Antibody Fv design against a Planctomycetota Ig-like domain

The target is a bacterial Ig-like domain-containing protein from Planctomycetota, and the sequence used may be a single domain of it. The binder is an antibody Fv, numbered sequentially along each chain rather than by an antibody scheme.

Target sequence: MEFPNLLDPVDDLPPATVITHVQNLGEGKVLVRGSTCDGGTVRKVLVNGQQALALTDNFAQWQVTLTGVPTGTLKLTAHAEDAAGNVEKRPHTLTVPVRR

Starting design: VH: DVQLQESGPSLVKPSQTLSLTCSVTGDVKKVYQLSWIRKFPGNRLEYMGYVDLDDRTFYNPSLKSRISITRDTSKNQYYLDLNSVTTEDTATYYCANELLEYWGQGTLVTVSA VL: DIVLTQSPATLSVTPGNSVSLSCRASQSIDKMLHWYQQKSHESPRLLIKFASTLESGIPSRFSGSGSGTDFTLSINSVETEDFGMYFCQQSLKLPLTFGGGTKLEIK

Folding the sequences together gives this model.
Amino acid sequence: MEFPNLLDPVDDLPPATVITHVQNLGEGKVLVRGSTCDGGTVRKVLVNGQQALALTDNFAQWQVTLTGVPTGTLKLTAHAEDAAGNVEKRPHTLTVPVRR
Amino acid sequence: DVQLQESGPSLVKPSQTLSLTCSVTGDVKKVYQLSWIRKFPGNRLEYMGYVDLDDRTFYNPSLKSRISITRDTSKNQYYLDLNSVTTEDTATYYCANELLEYWGQGTLVTVSA
Amino acid sequence: DIVLTQSPATLSVTPGNSVSLSCRASQSIDKMLHWYQQKSHESPRLLIKFASTLESGIPSRFSGSGSGTDFTLSINSVETEDFGMYFCQQSLKLPLTFGGGTKLEIK
Repeated sequence: MEFPNLLDPVDDLPPATVITHVQNLGEGKVLVRGSTCDGGTVRKVLVNGQQALALTDNFAQWQVTLTGVPTGTLKLTAHAEDAAGNVEKRPHTLTVPVRR
Repeated sequence: DVQLQESGPSLVKPSQTLSLTCSVTGDVKKVYQLSWIRKFPGNRLEYMGYVDLDDRTFYNPSLKSRISITRDTSKNQYYLDLNSVTTEDTATYYCANELLEYWGQGTLVTVSA
Repeated sequence: DIVLTQSPATLSVTPGNSVSLSCRASQSIDKMLHWYQQKSHESPRLLIKFASTLESGIPSRFSGSGSGTDFTLSINSVETEDFGMYFCQQSLKLPLTFGGGTKLEIK
């Protein structure tokens, strides 16, 4: 398990995003929640290419509902982009089972 | 598939608490967050807040802590309480799922002396 | 809060003609904009999600476009069943917000 490096708090570092909650809602829907840390303004968070809703300011907490998810193994990849143009280069990735 | 239905009194007096119930039937697992939305006379829509299955809540700051959203898992029912109502709270109240895909039919609540 | 401004407030159209409805956001919301139709005595009906994705079961004469702050809902060859209110809604951040609506009426 790794945490983002916070040794330099200025906004020349990319944001750091982690997935904190995954819930199978059935019918091909999967709810994903997470957190983002950035020294600057976060513009968006993407999970498997789908944009998330900010639950709190600056995407500190966010969620997204993925649709059309087949049964089997789902690889989730989350990353953020900030307003300075920094894109997270090592997105948080995890693999979860999706059952019927 | 999934059905949402609002219920409660249609008339509430000023200063009282407005209390509504949203009943979820059918494929109830399609509702992870239950949101409340209201529509004022004149067609203005306002998102009021939600409660989810982990009892996390969000309340629109515009409601100044007058709002409480709760649920009863055993009954698949969700509740809206809005305290200290005024005539400005007259609206049609809707419940909806987290993506606002499935809506109840709405219930008109009039606040009048 | 993110303010959504819809125009025009009322749009009169003869069935068979095409129309466009506008929604403008007070800040960039990328493509996090959704469109709803509400007919008299009905609940809102989701038409378009994420600016341009047609919801299942919605006729193909409806389409959406835009990104950032300016969004358009288009209806090709309006039918009599299309009149009613149309609302845009943003999902970039809480609280979710709606536009003031456009009333589409038959001329």

The site spans target strands bearing His21, Gln23, Leu25, Lys29, Leu31, Arg33, Arg43, Gln63 and Thr65, plus loop residues including Glu27 and the stretch from Gln50 to Leu55. All structures and binding outcomes here are predicted, and none is measured. Each mutant is built on, and compared with, the working design, meaning the best one so far.

1. Heavy-chain Arg56Gly removes a CDR-H2 arginine that lies near the like-charged target Arg33. The mutant ranks far worse and is dropped. The prediction cannot place it reliably on the target. Relieving repulsion might be expected to help, so the contacts do not explain this; glycine may leave the loop too flexible.

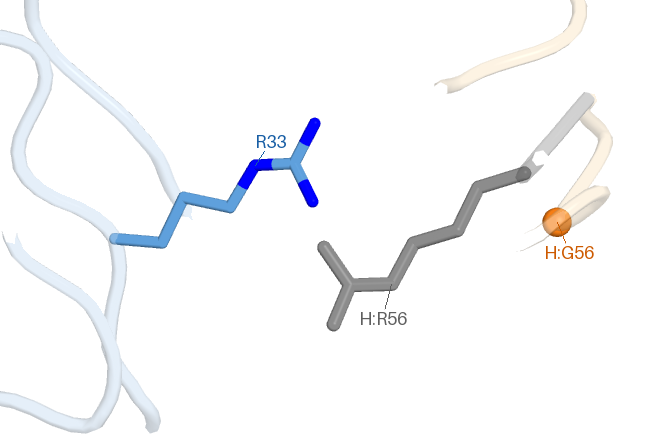
Heavy-chain Arg56Gly near target Arg33, with the old side chain gray, the new one orange and the target's residues blue. These views use one predicted model apiece and draw its polar contacts as dashes; the text goes by what most predictions agree on, which may be fewer bonds.

2. Heavy-chain Lys30Leu changes a CDR-H1 lysine that rests against target Glu27. The substitution is predicted to improve binding and enters the working design. Leucine packs against the same glutamate. The lysine formed no salt bridge, so the contact probably depends on carbon surface, which leucine supplies with less flexibility and no charge to desolvate.

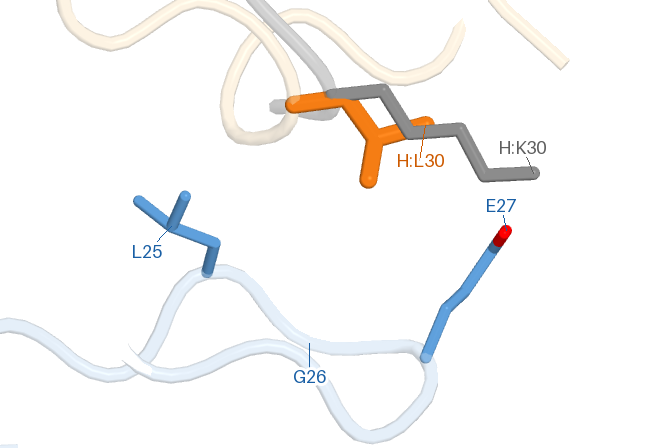
Heavy-chain Lys30Leu with target Leu25, Gly26 and Glu27.

3. This mutant combines heavy-chain Lys29Arg and Gln33Glu with light-chain Lys93Arg. Heavy-chain Lys29 packs against target Leu25, Gln33 hydrogen-bonds to target Gln63, and Lys93 only grazes target Leu53 and Ala54. It ranks much lower and is discarded. No dependable binding mode emerges, and this result alone cannot single out a substitution.

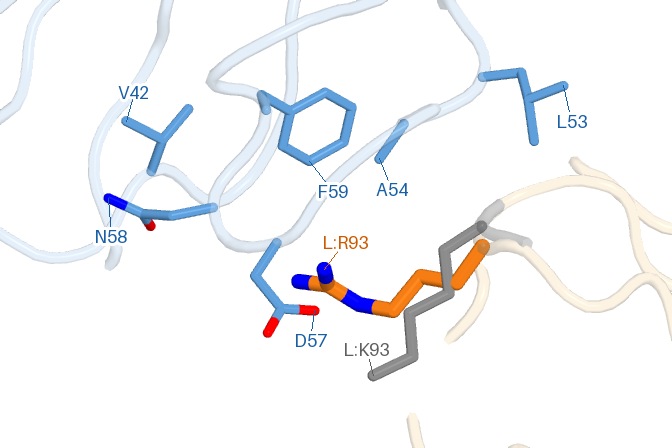
Light-chain Lys93Arg, overlaid on the earlier pose, near target Leu53, Ala54 and Phe59.

4. Heavy-chain Asp54Glu comes with light-chain Met32Glu and Leu94Phe. Asp54 brushes target His21, and Met32 lies against target Gln51 and Ala52. Leu94 packs against target Leu53 and Leu55, with a backbone hydrogen bond to Ala54. The combination is far inferior by the score and is not kept. Its placement is uncertain; added charge or bulk against the target loop could be responsible.

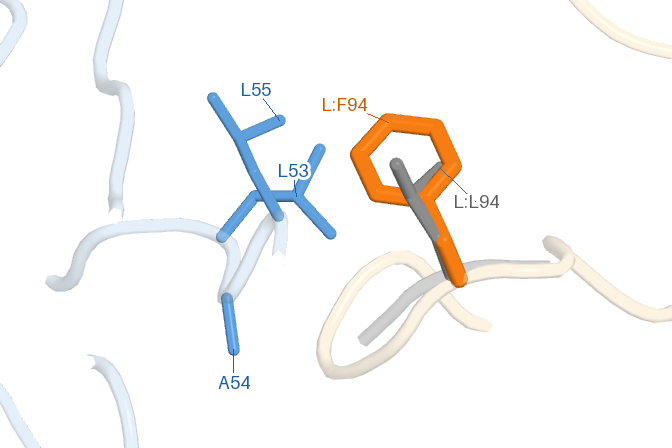
Light-chain Leu94Phe, overlaid on the earlier pose, beside target Leu53, Ala54 and Leu55.

5. Heavy-chain Tyr50Arg replaces a CDR-H2 tyrosine in light contact with target Arg33 and Leu55. It is predicted to weaken binding greatly, so tyrosine stays. The arginine merely skims target Leu55 and Gln63. Heavy-chain Asp54 gains a salt bridge to target Arg33, but packing against target Leu25, Gln23 and Leu53 is lost elsewhere. A positive charge probably fits poorly so near the target's arginine.

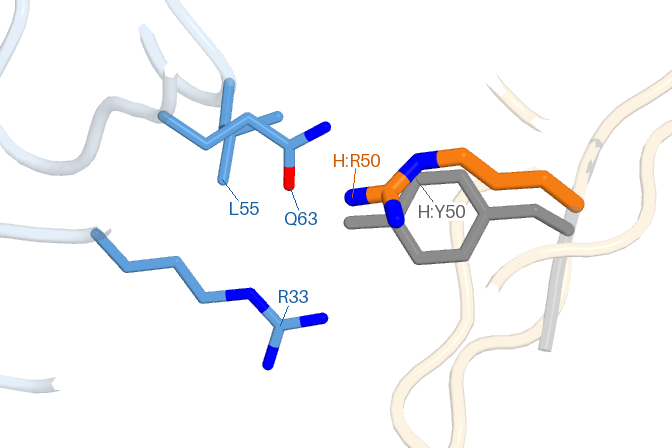
Heavy-chain Tyr50Arg with target Arg33, Leu55 and Gln63.

6. Heavy-chain Lys29Arg is made alone, at the CDR-H1 residue lying against target Leu25. The mutant ranks higher and becomes the working design. Arginine keeps the same contact. Its flat guanidinium group may cover the leucine better, though no new interaction accounts for the gain.

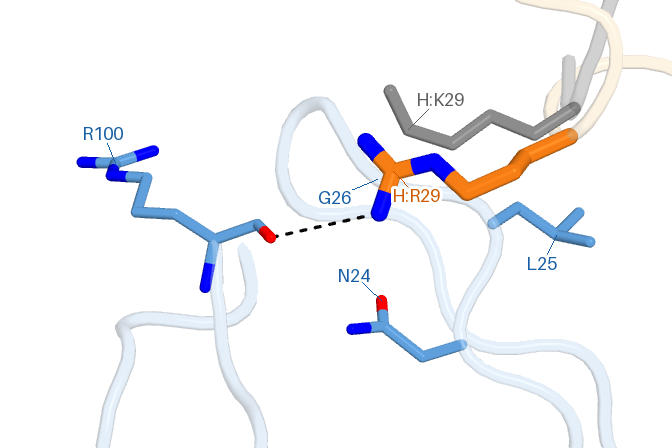
Heavy-chain Lys29Arg with target Asn24, Leu25, Gly26 and Arg100.

7. Heavy-chain Gln33Glu puts a charge on the CDR-H1 side chain that hydrogen-bonds to target Gln63. It ranks far lower and is set aside. No reliable complex is predicted. A partly buried carboxylate may be too costly in this design's surroundings, and the substitution could be enough to explain mutant 3.

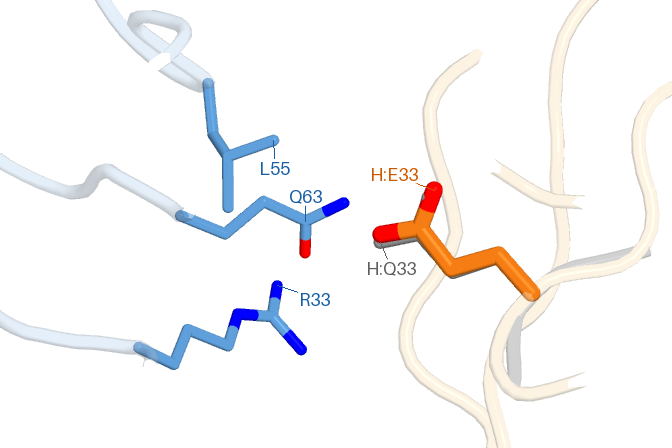
Heavy-chain Gln33Glu, overlaid on the earlier pose, with target Arg33, Leu55 and Gln63.

8. Heavy-chain Tyr32Phe and Tyr102Asp accompany light-chain Leu94Met. Tyr32 packs against target His21, Gln23 and Leu31, Tyr102 hydrogen-bonds to target Lys29, and Leu94 meets target Ala54 and Leu55. Together they are predicted to impair binding severely, and none is retained. The Fv finds no convincing position. Separate parts of the interface change at once, so the cause is unresolved.

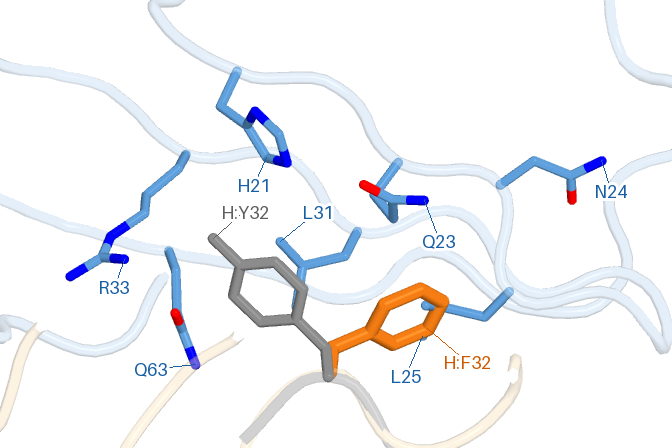
Heavy-chain Tyr32Phe, overlaid on the earlier pose, with target His21, Gln23 and Leu31.

9. The heavy-chain substitutions Arg29Leu, Tyr32Ile and Glu101Asn are combined. Arg29 covers target Leu25, Tyr32 lies on target His21, Gln23 and Leu31, and Glu101 forms a salt bridge with target Lys29. The mutant ranks much worse and is rejected. Its binding mode is unresolved. Losing both an aromatic ring and a charge pair is a plausible cause, but neither is tested separately.

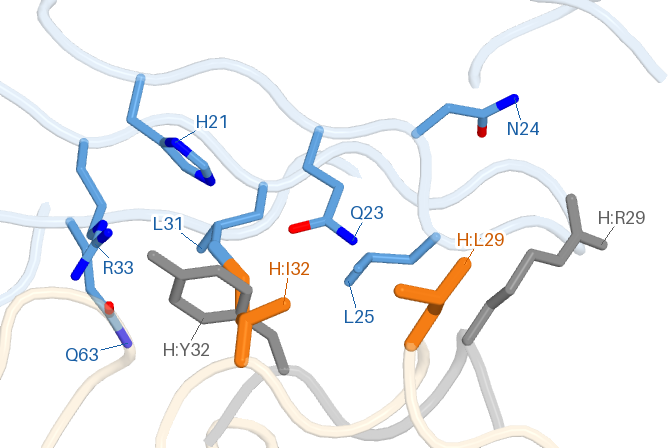
Heavy-chain Tyr32Ile and Arg29Leu with target His21, Gln23, Leu25 and Leu31.

10. Heavy-chain Tyr50Trp enlarges a residue that now hydrogen-bonds to target Arg33. By the score it is greatly inferior, and the working design stands. Tryptophan packs against target Thr56 as the Fv shifts. New contacts form with target Arg33, Gln63 and Leu53, while heavy-chain Asp1 and Leu30 leave target Glu27. With arginine also faring badly here, tyrosine's size and hydroxyl seem well matched to the position.

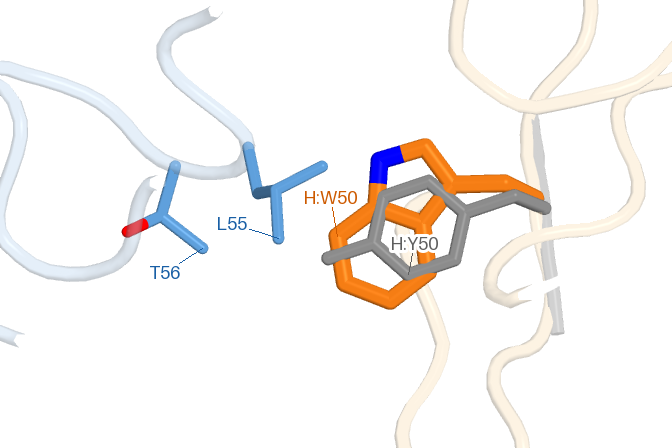
Heavy-chain Tyr50Trp near target Leu55 and Thr56, with the old binder overlaid on the new pose.

11. Light-chain Lys31Thr alters a CDR-L1 lysine with no consistent target contact. Binding is predicted to weaken sharply, and lysine is kept. Threonine hydrogen-bonds to target Gln51, but the Fv moves. Heavy-chain Arg29 and Tyr32 gain contacts while heavy-chain Asp1 and Leu30 lose target Glu27. The new bond apparently comes at the expense of a better overall fit.

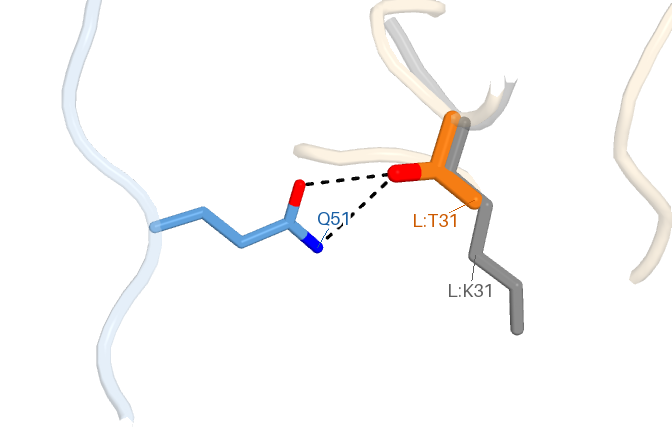
Light-chain Lys31Thr beside target Gln51, with the old binder overlaid on the new pose.

12. Light-chain Leu94Phe is made alone, where the CDR-L3 leucine packs against target Leu55 and bonds backbone to backbone with target Ala54. The mutant ranks far worse and is dropped. It cannot be placed with confidence. The rigid ring may hold the backbones apart, which could also account for mutant 4.

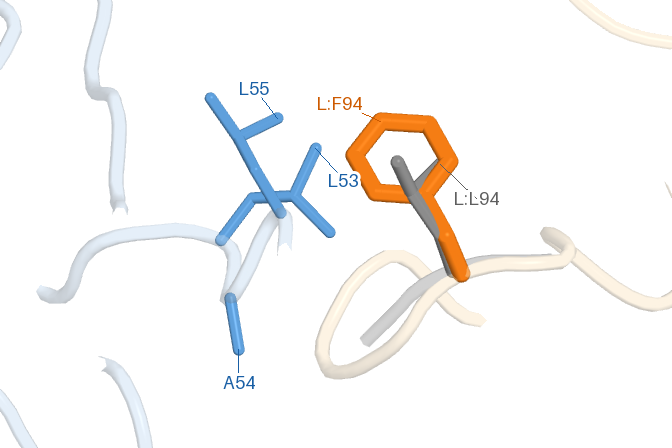
Light-chain Leu94Phe, overlaid on the earlier pose, against target Leu53, Ala54 and Leu55.

13. Heavy-chain Gln33Glu and Glu98Leu are joined by light-chain Ser91Ala. Gln33 hydrogen-bonds to target Gln63, Glu98 in CDR-H3 lies against target Leu31, and Ser91 grazes target Leu53. The set is predicted to strengthen binding, and all three enter the working design. Glu33 keeps the Gln63 bond and adds a salt bridge to target Arg33, while Leu98 packs against target Leu53 and Ala91 still only grazes it. Heavy-chain Tyr32 gains a hydrogen bond to target His21, though light-chain Met32 and Leu96 lose some packing. Since Gln33Glu alone ranks far lower, its partners evidently matter. Perhaps removing the acid at heavy-chain 98 makes a new one at 33 tolerable, but the individual contributions are not isolated.

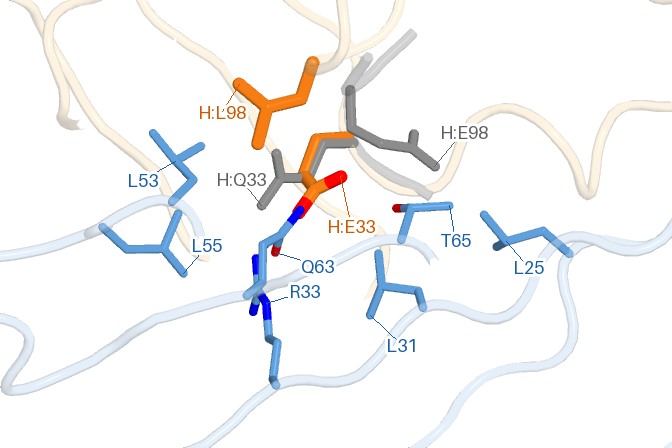
Heavy-chain Glu98Leu and Gln33Glu with target Leu31, Arg33, Leu53 and Gln63.

14. Light-chain Lys93Arg changes a CDR-L3 residue at the fringe of target Leu53 and Ala54. It ranks about level and is not adopted. Arginine makes the same faint contacts, and heavy-chain Leu30 picks up packing against target Leu25. Either basic side chain seems acceptable at such a peripheral position.

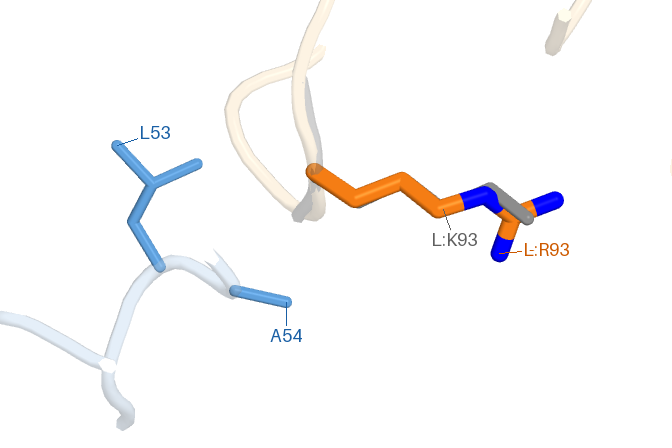
Light-chain Lys93Arg beside target Leu53 and Ala54.

15. Heavy-chain Leu30Val and Arg56Leu are combined with light-chain Leu94Pro. Leu30 rests on target Glu27, Arg56 is near target Arg33, and Leu94 meets target Ala54 and Leu55. The mutant ranks much lower and is discarded. No trustworthy arrangement results. Proline lacks a backbone NH and could disrupt the pairing with target Ala54, although the other substitutions may also contribute.

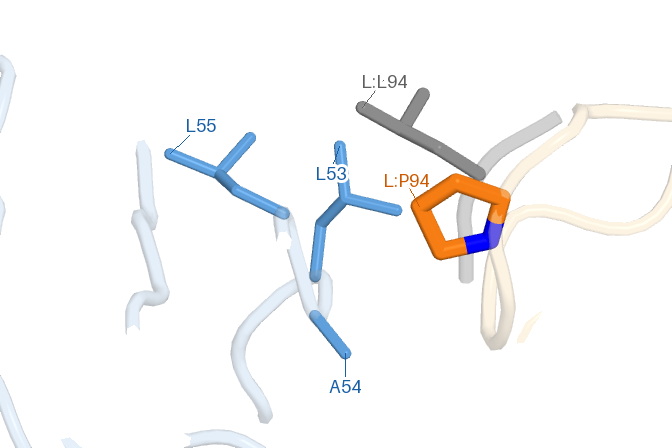
Light-chain Leu94Pro, overlaid on the earlier pose, with target Leu53, Ala54 and Leu55.

16. This mutant carries heavy-chain Leu30Tyr, Asp52Asn and Phe58Arg. Leu30 packs against target Glu27, Asp52 forms a salt bridge with target Arg33, and Phe58 brushes target Leu55. The trio is predicted to impair binding greatly and is not kept. Tyr30 hydrogen-bonds to target Glu27 and Arg58 to target Gln61, but Asn52 hardly reaches target Arg33, and heavy-chain Asp1 loses its bond to target Glu27. Losing the Asp52 charge pair may be costly even though heavy-chain Asp54 forms a replacement; the cause is not isolated.

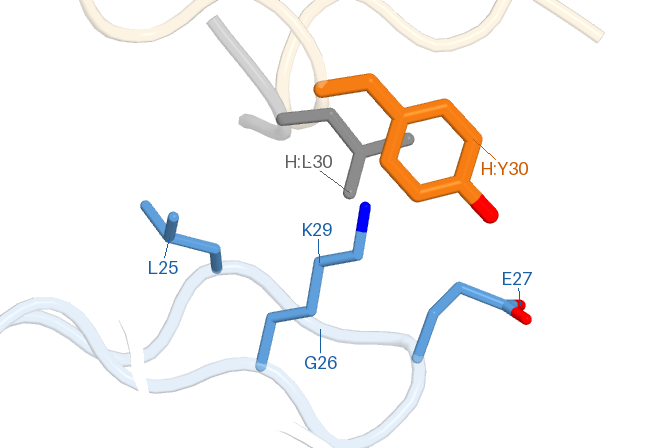
Heavy-chain Leu30Tyr with target Leu25, Glu27 and Lys29.

17. Light-chain Ala91Ile enlarges a CDR-L3 residue in marginal contact with target Leu53. The ranking is essentially unchanged, so alanine stays. Isoleucine makes no closer contact, suggesting that extra bulk here adds little to the interface.

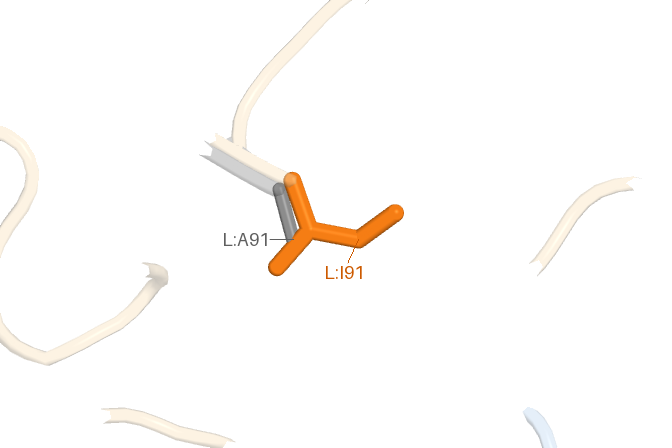
Light-chain Ala91Ile, with no target residue near enough to be drawn.

18. Light-chain Leu96Arg replaces a CDR-L3 leucine that lightly touches target Leu53. It is far inferior by the score and is rejected. Arginine finds no lasting target contact and the Fv shifts, parting heavy-chain Leu98 from target Leu53 and heavy-chain Tyr102 from target Lys29. An unpaired charge probably disturbs this hydrophobic region.

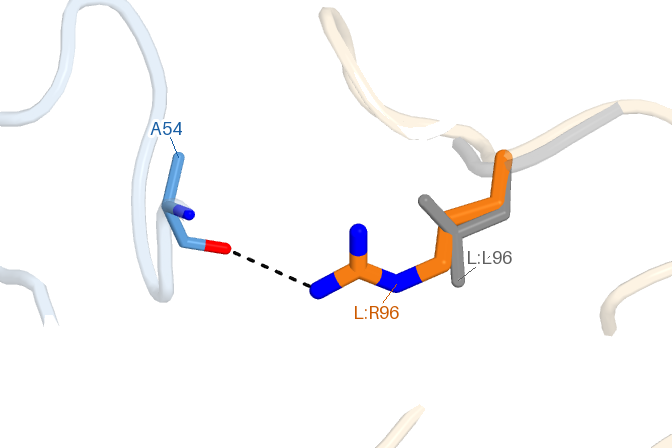
Light-chain Leu96Arg near target Ala54, with the old binder overlaid on the new pose.

The best design overall is mutant 13, carrying heavy-chain Lys29Arg, Lys30Leu, Gln33Glu and Glu98Leu with light-chain Ser91Ala. It ranks far better than the start, and its interface is predicted with confidence.

Final design: VH: DVQLQESGPSLVKPSQTLSLTCSVTGDVRLVYELSWIRKFPGNRLEYMGYVDLDDRTFYNPSLKSRISITRDTSKNQYYLDLNSVTTEDTATYYCANLLLEYWGQGTLVTVSA VL: DIVLTQSPATLSVTPGNSVSLSCRASQSIDKMLHWYQQKSHESPRLLIKFASTLESGIPSRFSGSGSGTDFTLSINSVETEDFGMYFCQQALKLPLTFGGGTKLEIK

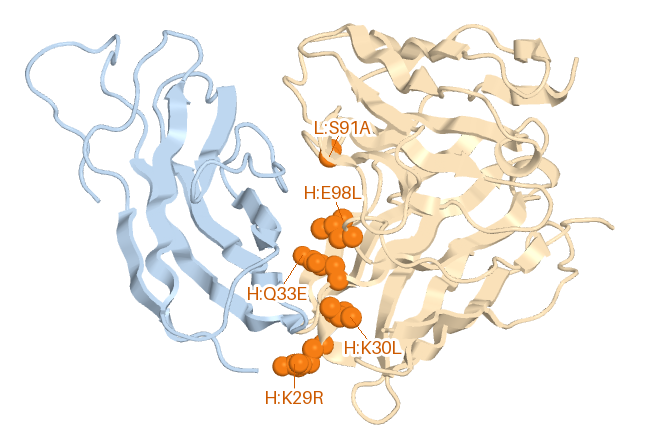
The whole final complex, with the target pale blue, the binder pale orange and side chains that differ from the start as orange spheres.

On the target's strands, the predictions favor acids facing the basic residues: heavy-chain Glu33 and Asp52 at target Arg33, heavy-chain Glu101 at target Lys29, and light-chain Asp30 at target Arg43. Glu33 is favored only in company with heavy-chain Leu98 and light-chain Ala91. Heavy-chain Tyr32 lies across target His21, Gln23 and Leu31, while heavy-chain Arg29 and Leu30 suit target Leu25 and Glu27.

At the target's Leu53 to Leu55 loop, the predictions favor leucines at heavy-chain 98 and light-chain 94 and 96, with the backbones of light-chain 92 and 94 bonded to target Ala54. Light-chain 91 and 93 tolerate some variation. The predictions disfavor phenylalanine at light-chain 94, arginine at light-chain 96, arginine or tryptophan in place of heavy-chain Tyr50, glycine at heavy-chain 56 and threonine at light-chain 31. Every substitution that shifts the Fv ranks far lower, whatever new contacts it makes.